# Fitting a nanobody to a Fur protein

How does a binder cover a surface that mixes oily and charged side chains without burying an unpaired charge? That is the problem posed by this site, a patch of helices and loops on the ferric uptake regulator (Fur family) of an unclassified Hydrogenobaculum. All structures and outcomes here are computed; none is measured.

Target, possibly one domain of the protein: MKKAFAISKLRELGYKITPQREYVLDLFLNSKEHPSAEALYGMVKERFPYISLSTVYNTLNTLVDIGLAKTIYLEDKTYFDPNMEPHSHFVCEHCGSIYDMEPVSIDLSSVKNDNIARTTSVEVFLYGVCKNCINVKAN

Starting nanobody: QVQLQESGGGLVQPGGSLRLSCAASGSVGRILIMGWYRQAPGKQRELVAAITYPGSTAYADSVKGRFTISRDNAKNTVYLQMNSLKPEDTAVYYCTALLFGSSEDYWGQGTQVTVSS

Here is the predicted structure of the unmutated complex.
């Protein structure tokens, strides 16, 4: 249903459902990673060399607009997350990998600021060293 | 386990209206997408309409402007208002739901809609 919903919405917005765009949907919606548009574009080019980066971007942005993806803004880069379950992220400072983790809850009951009318979201990021990077260092 | 119960199907004259309902019950968390598929005899099953938890909607071209999907998140219920019905709309209509974090859809038993003079 997720892919069928995305295809129907893309058609409604005037996009053609080409084999290239379908492959973008298949790779992204089944991913357990957090690709940038450029990383996903590189993967799709292996099979469809003439795909444009704009096709990848407008497909991913449509998924965000319809609620099937989220954006992650890290250090001037945008990453896309197909996981809509509430969760937090760990970022390895050595390799840059982004990992899903259980949601980290923050108690906001003591937070007061006269400029805030309402809070609509909270994002938690943990930074450190992943197991892969620490193991390489131990050698 | 999630169970989906459809209601509202039946026989209607061309140009008439029906309203389908589908309630999800059981061990229901939050439902990411609820929707309707239909299958006419000898044809492939097709997406008719779907609605996401935040309220974004998608429709098959053949039903745009005639069908309206809505949902009540508190009741885990999806509705399909079907207006200006045509003989081509005759099919079994299946309710579907995709839970957050799930890769597999849940399906109802289906309800018959027949549009005939």
């Amino acid at each position: 249903m997720k892919k069928a919903f995305a295809i129907s919405k893309l058609r409604e917005l005037g996009y053609k459902i080409t084999p290239q765009r379908e492959y973008v949907l298949d790779l992204f919606l089944n991913s357990k990673e957090h690709p940038s548009a450029e990383a996903l574009y590189g993967m799709v080019k292996e099979r469809f060399p003439y795909i444009s980066l704009s096709t990848v971007y407008n497909t991913l942005n449509t998924l965000v607009d319809i609620g099937l993806a989220k954006t992650i803004y890290l250090e001037d880069k945008t990453y896309f997350d197909p996981n809509m379950e509430p969760h937090s992220h760990f970022v390895c400072e050595h390799c840059g990998s982004i990992y899903d983790m259980e949601p980290v809850s923050i108690d906001l009951s003591s937070v007061k600021n006269d400029n805030i009318a309402r809070t609509t979201s909270v994002e938690v990021f943990l930074y450190g060293v992943c197991k892969n990077c620490i193991n390489v260092k131990a050698n | 386990q999630v169970q989906l119960q459809e209601s509202g199907g039946g026989l209607v004259q061309p140009g008439g209206s029906l309203r389908l309902s589908c309630a999800a019950s059981g061990s229901v968390g939050r439902i990411l997408i609820m929707g309707w598929y239909r299958q006419a005899p000898g044809k492939q099953r097709e997406l008719v309409a779907a609605i996401t938890y935040p309220g974004s909607t998608a429709y098959a071209d053949s039903v745009k402007g005639r069908f309206t999907i809505s949902r009540d998140n508190a009741k885990n219920t999806v509705y399909l208002q079907m207006n200006s019905l045509k003989p081509e709309d005759t099919a079994v209509y299946y309710c579907t739901a995709l839970l957050f974090g799930s890769s597999e859809d849940y399906w109802g038993q289906g309800t018959q809609v027949t549009v005939s003079s």

Numbering is sequential along each chain, not an antibody scheme. Changes are always in the binder, and the residues they contact belong to the target. Each mutant is compared with the parent sequence, the best design so far.

## Ile33→Trp/Leu98→Ile

Problem: Ile33 in CDR1 rests against target Met1, Lys2 and Leu68, and Leu98 in CDR3 against Lys2. Does this mutant bind better or worse?

Solution: Far worse, by prediction. No reliable complex emerges. Tryptophan may be too bulky here, though isoleucine could also contribute.

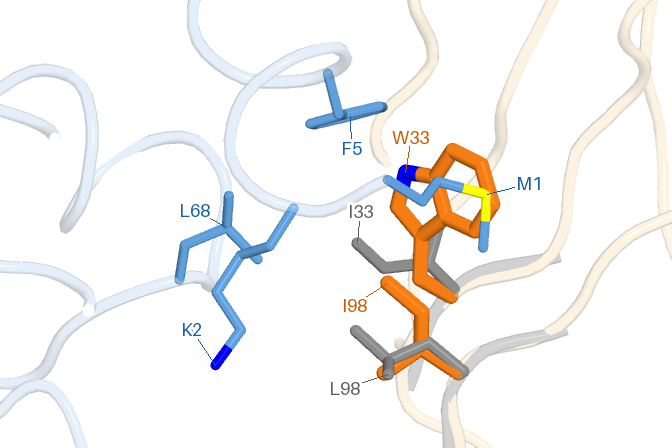
Ile33→Trp/Leu98→Ile, overlaid on the parent's pose by target Met1, Lys2, Phe5 and Leu68, with old side chains gray, new ones orange and target residues blue. Here and below, any dashes link polar atoms that lie close in one sampled model; the discussion ignores those that don't recur across predictions.

## Ile33→Leu/Thr52→Ala

Problem: Ile33 meets target Met1, Lys2 and Leu68, while Thr52 in CDR2 meets Phe5. Worth changing?

Solution: Not for binding; no real difference is expected. Leucine keeps those partners and adds Phe5, which alanine also reaches. Both seem to preserve the nonpolar fit.

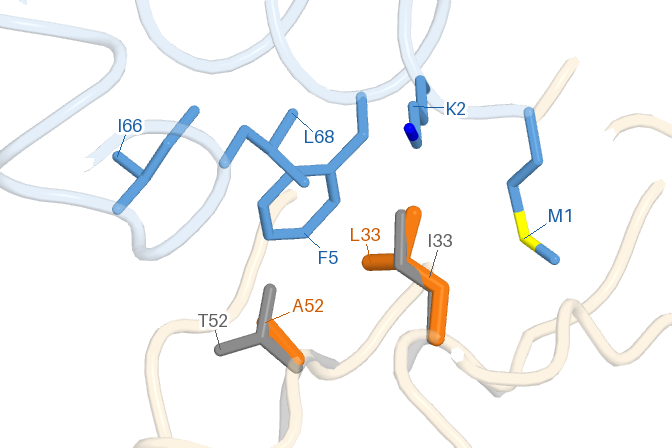
Ile33→Leu/Thr52→Ala near target Met1, Lys2, Phe5, Ile66 and Leu68.

## Ile33→Trp/Tyr59→Asp

Problem: Ile33 lies against target Met1, Lys2 and Leu68; the backbone of Tyr59 in CDR2 hydrogen-bonds to Ser8. Is this mutant likely to hurt?

Solution: Yes, badly, in the model, which finds no convincing pose. Tryptophan is common to both setbacks, suggesting crowding, although it is never tested alone.

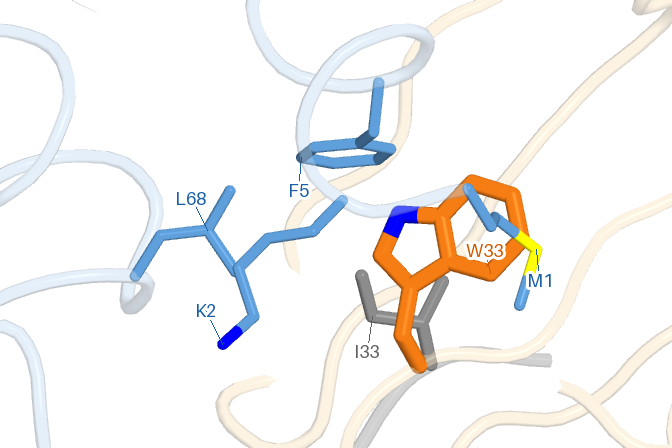
Ile33→Trp, overlaid on the parent's pose by target Met1, Lys2, Phe5 and Leu68.

## Ile51→Thr/Asp105→Asn

Problem: Ile51 in CDR2 grazes target Phe5. Asp105 in CDR3 touches Met1 and hydrogen-bonds to its backbone. Is binding strengthened, weakened or preserved?

Solution: Preserved, by this estimate. Threonine stays peripheral, and asparagine touches Met1 without the bond. Binder Tyr37 loses Met1, but Thr52 gains a bond to target Ile66's backbone, perhaps compensating.

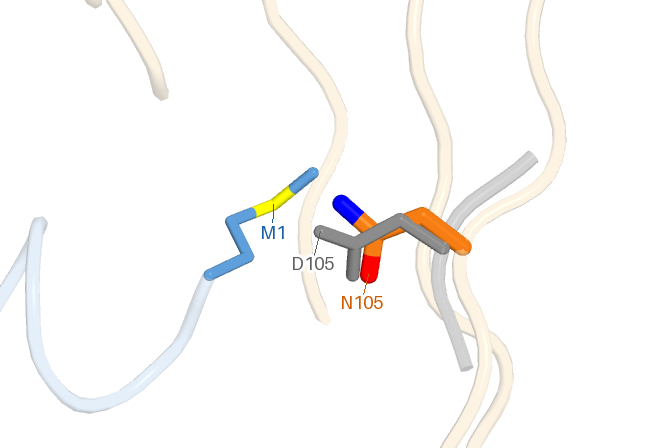
Asp105→Asn beside target Met1.

## Met34→Trp/Ala97→Phe

Problem: Met34 in CDR1 and Ala97 in CDR3 only skim target Met1. Are aromatic replacements harmful or helpful?

Solution: Neither, the prediction suggests. Binder Thr52 again bonds to target Ile66's backbone, but both rings hardly reach Met1, probably because they face the nanobody's core.

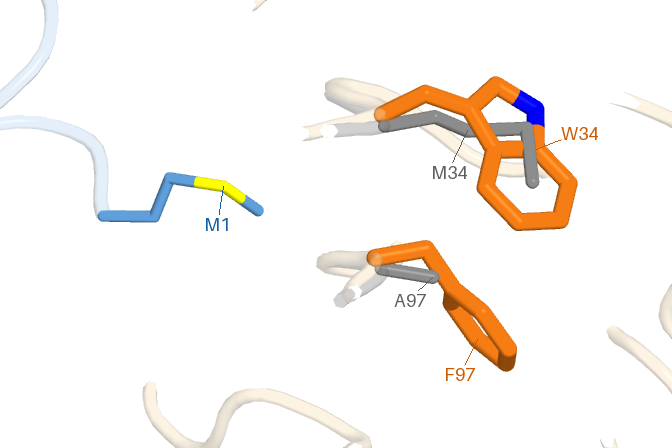
Ala97→Phe/Met34→Trp near target Met1.

## Pro54→Asn/Leu98→Val

Problem: Pro54 in CDR2 has no lasting partner, and Leu98 touches target Lys2. Better binder, worse or equivalent?

Solution: A better predicted binder, and the new parent sequence. Valine touches both Met1 and Lys2, while asparagine brushes Asp65, Ile66 and Gly67. Binder Thr52 bonds to Ile66's backbone, and the backbone of binder Ser102 to Lys2. A smaller side chain or a freer loop may allow closer seating.

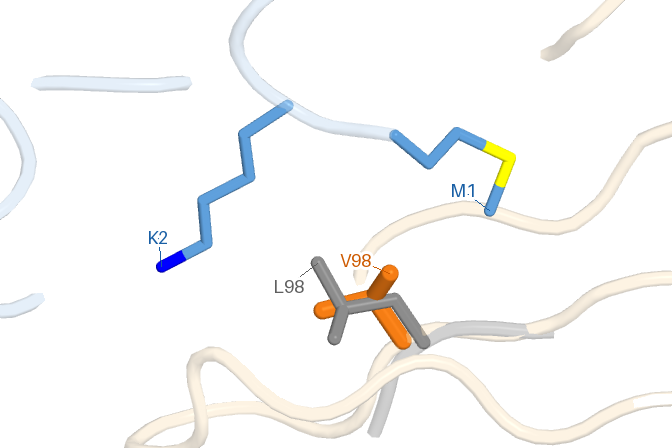
Leu98→Val beside target Met1 and Lys2.

## Ala50→Phe/Phe100→Thr

Problem: Ala50 in CDR2 sits against target Phe5, and Phe100 in CDR3 against Met84 and Glu85. Does this mutant beat its parent?

Solution: No; predicted binding drops sharply. Both positions keep their partners and Phe50 adds Met1, but binder Tyr37, Ala58 and Val98 lose Met1, Lys9 and Lys2, respectively. The new ring may wedge the surfaces apart.

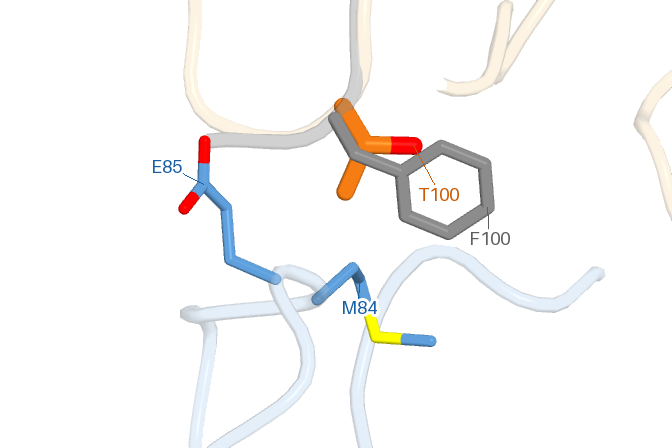
Phe100→Thr beside target Met84 and Glu85.

## Ser56→Val/Ser102→Glu

Problem: Ser56 in CDR2 touches target Ile66, and Ser102 in CDR3 bonds to Lys2 through its backbone. Worth trying?

Solution: Not for binding, which is expected to hold level. Valine adds Phe5, while binder Thr52 loses its Ile66 bond, possibly an even trade. Glutamate keeps the backbone bond, which needs no particular side chain.

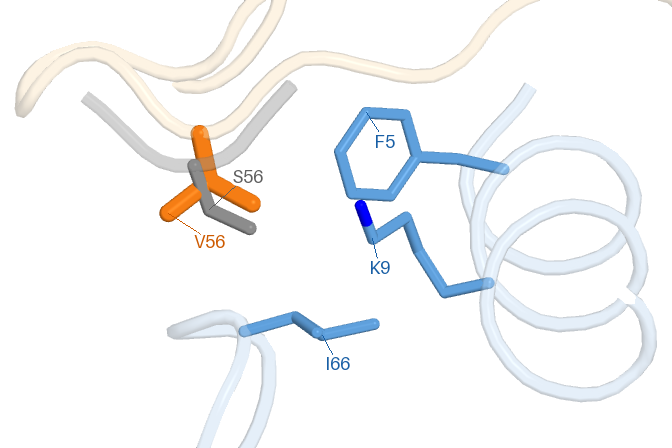
Ser56→Val near target Phe5, Lys9 and Ile66.

## Ser56→Arg/Asp105→Leu

Problem: Ser56 contacts target Ile66, while Asp105 touches and hydrogen-bonds to Met1. Is the interaction likely to suffer?

Solution: Yes, heavily, as modelled. Arginine bonds to Asp65's backbone, but binder Thr52 loses its Ile66 bond and Val98 loses Lys2. Leucine touches Met1 without bonding. Since the Asn105 mutant tolerates losing that bond, arginine's bulk or leucine's lack of polarity is a likelier cause.

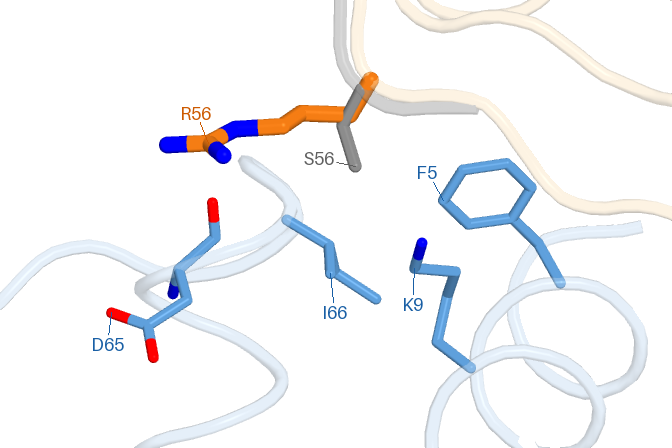
Ser56→Arg near target Phe5, Lys9, Asp65 and Ile66.

## Phe100→Lys/Ser103→Asn

Problem: Phe100 leans on target Met84 and Glu85; Ser103 in CDR3 has no regular partner. What is the best estimate for this mutant?

Solution: Predicted binding strengthens, making this the parent sequence. Lysine keeps both contacts and adds a backbone-to-backbone bond with Met84. Asparagine bonds to target Lys2, Asn30 and Leu29's backbone. Binder Arg30 forms a salt bridge with Glu85, Leu32 reaches Lys2 and Ile33 reaches Phe5, though Thr52 loses its Ile66 bond. The polar pair appears to suit this rim.

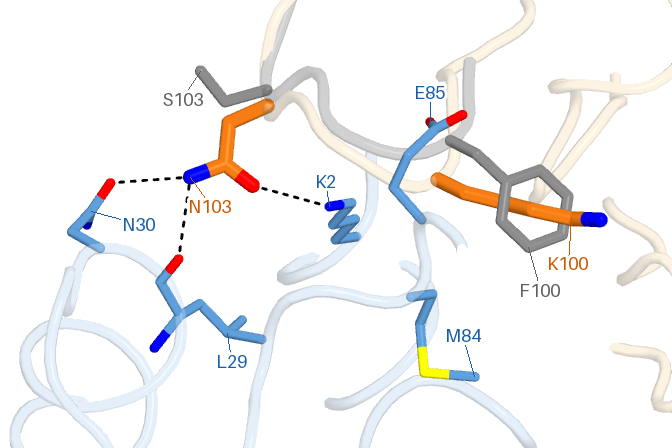
Phe100→Lys/Ser103→Asn among target Lys2, Leu29, Asn30, Met84 and Glu85.

## Ile33→Val/Val98→Met

Problem: Ile33 now touches target Met1, Lys2, Phe5 and Leu68, and Val98 shares the first two. Harmful or helpful to change them?

Solution: Very harmful, by prediction, with no trustworthy pose. Valine may leave a gap, or methionine may crowd the junction.

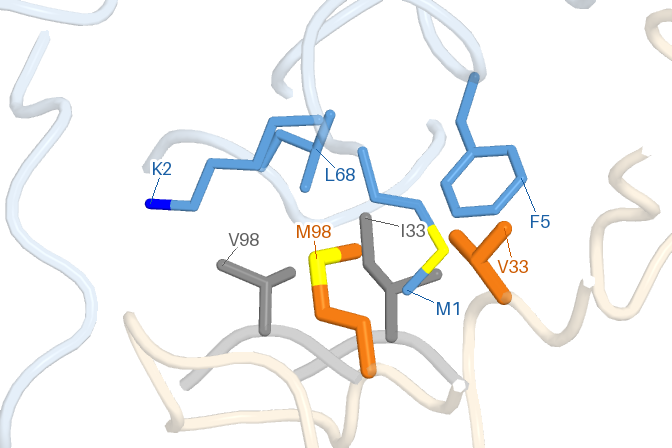
Ile33→Val/Val98→Met near target Met1, Lys2, Phe5 and Leu68.

## Leu99→Val/Gly101→Leu

Problem: In CDR3, Leu99 grazes target Lys2 and the Gly101 backbone bonds to Glu85. Is this mutant better, worse or equivalent?

Solution: A much worse predicted binder. Valine skims Glu85, while Leu101 bonds to Lys2 through its backbone and touches Pro82 and Asn83. Binder Thr52 regains its Ile66 bond, but Arg30 loses Glu85, Ile33 loses Phe5 and Tyr59 loses Ser8. Replacing flexible glycine may reshape the loop.

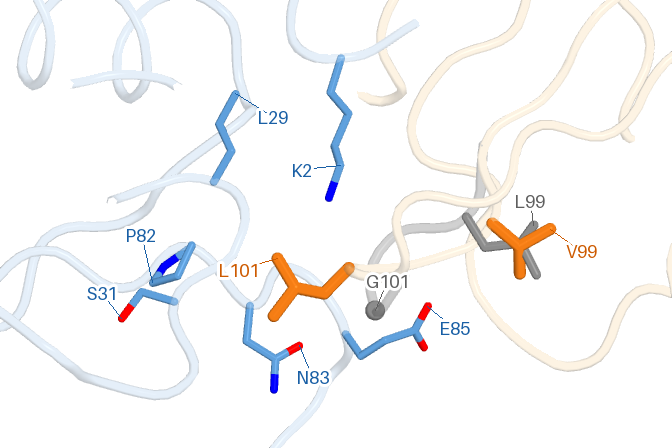
Gly101→Leu/Leu99→Val near target Lys2, Pro82, Asn83 and Glu85.

## Ser56→Met/Asn103→Glu

Problem: Ser56 touches target Ile66, and Asn103 bonds to Lys2, Leu29 and Asn30. Does binding rise or fall?

Solution: It falls steeply in the model. Methionine moves to Phe5, Lys9 and Leu68, and glutamate trades asparagine's bonds for a salt bridge with target Lys32. Binder Lys100 pairs with target Glu102, while binder Leu32 exchanges its former partners for Glu85. The nanobody seems to shift, and the new salt bridges apparently cannot compensate.

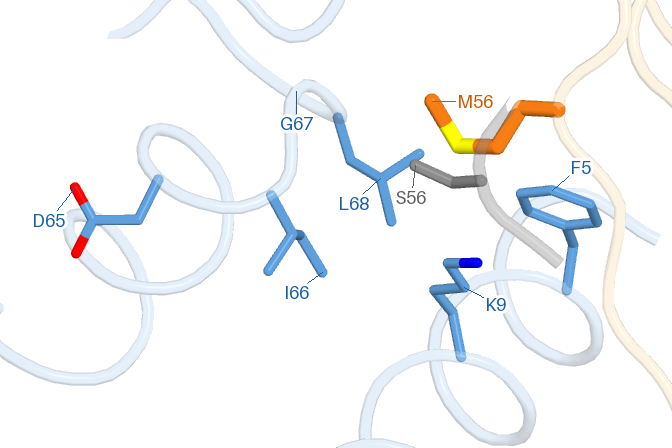
Ser56→Met near target Phe5, Lys9, Ile66 and Leu68.

## Ala58→Glu/Thr96→Ser

Problem: Ala58 in CDR2 rests on target Phe5 and Lys9, and Thr96 at the base of CDR3 on Met1. Worth changing?

Solution: Probably not; a large loss is predicted, and no dependable complex forms. Despite nearby Lys9, glutamate may bury its charge against Phe5, and serine removes a methyl group beside Met1.

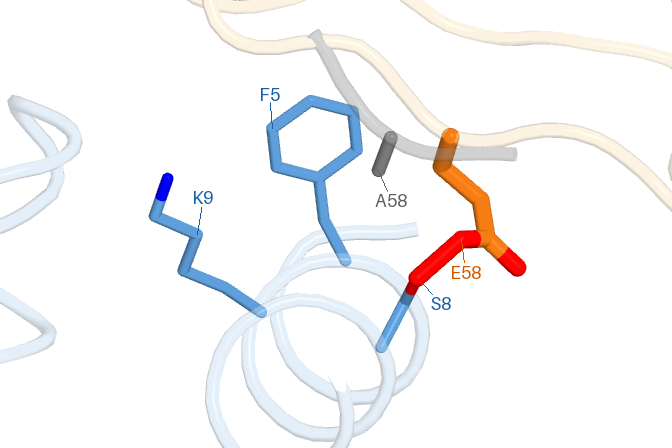
Ala58→Glu near target Phe5, Ser8 and Lys9.

## Ile33→Leu/Lys100→Arg

Problem: Ile33 contacts target Met1, Lys2, Phe5 and Leu68. Lys100 touches Met84 and Glu85 and bonds to Met84's backbone. Is this mutant likely to hurt?

Solution: Yes, predicted binding declines. Leucine keeps only Met1 and Phe5, and arginine loses the backbone bond, though binder Tyr53 gains Gly67. Leucine is tolerated in an earlier mutant, so arginine or the altered surroundings may be responsible.

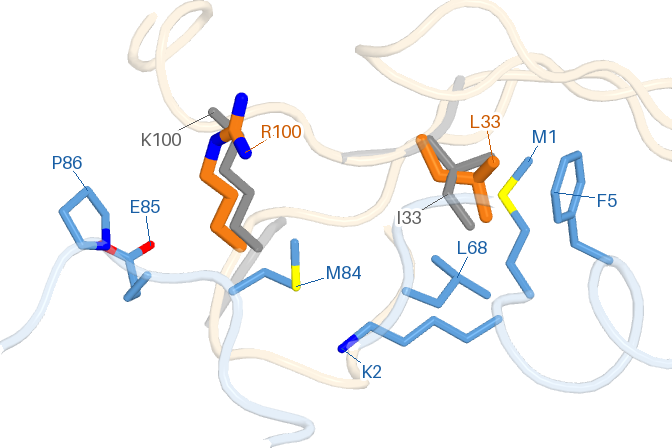
Ile33→Leu/Lys100→Arg near target Met1, Lys2, Phe5, Leu68, Met84 and Glu85.

## Ala50→Leu/Thr57→Val

Problem: Ala50 meets target Phe5, and the backbone of Thr57 in CDR2 bonds to Lys9. Is binding strengthened, weakened or preserved?

Solution: Greatly weakened, by this estimate, with no credible pose. Both mutants that enlarge position 50 fare badly, suggesting little room beside Phe5, though each carries a second change.

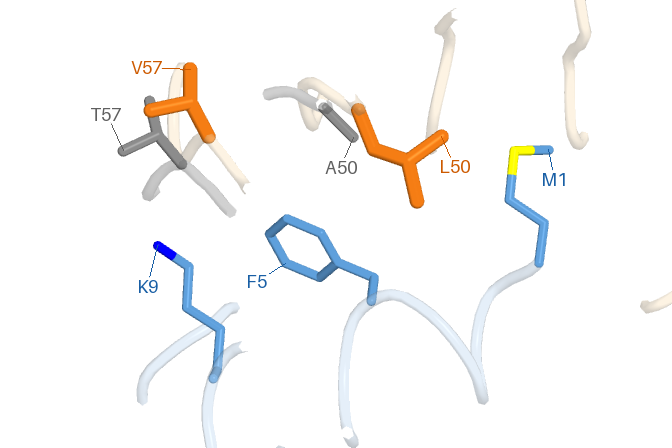
Ala50→Leu/Thr57→Val near target Met1, Phe5 and Lys9.

## What this target wants from a binder

The best design carries Pro54→Asn/Leu98→Val/Phe100→Lys/Ser103→Asn. It is predicted to bind far better than the start, with moderate confidence in the modelled interface.

Final sequence: QVQLQESGGGLVQPGGSLRLSCAASGSVGRILIMGWYRQAPGKQRELVAAITYNGSTAYADSVKGRFTISRDNAKNTVYLQMNSLKPEDTAVYYCTAVLKGSNEDYWGQGTQVTVSS

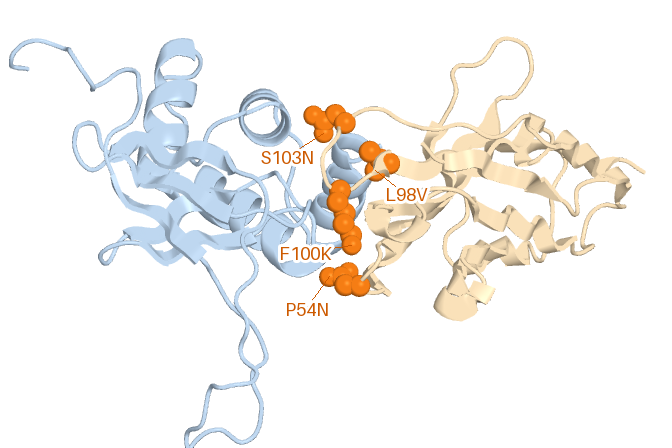
The final complex, with the target pale blue, the binder pale orange and side chains that differ from the start as orange spheres.

The predictions favor closely fitted, largely nonpolar side chains around target Met1, Lys2, Phe5 and Leu68: medium-sized ones at binder Leu32, Ile33 and Val98, and small ones at Ala50, Thr52 and Ala58. Binder Tyr37, Thr96 and the polar Asp105 also surround Met1.

At the rim, they favor hydrogen bonds and complementary charge. Binder Arg30, Lys100 and flexible Gly101 engage target Met84 and Glu85, while the amide of Asn103 links Lys2, Leu29 and Asn30. The backbones of binder Thr57 and Tyr59 hold target Lys9 and Ser8.

Because every change comes paired, the cautions are inferences. The predictions disfavor tryptophan at binder position 33, bulk at 50, long side chains at 56, acids at 58 or 103, and leucine in place of Gly101. Extra contacts seem to count for little when they displace the existing fit.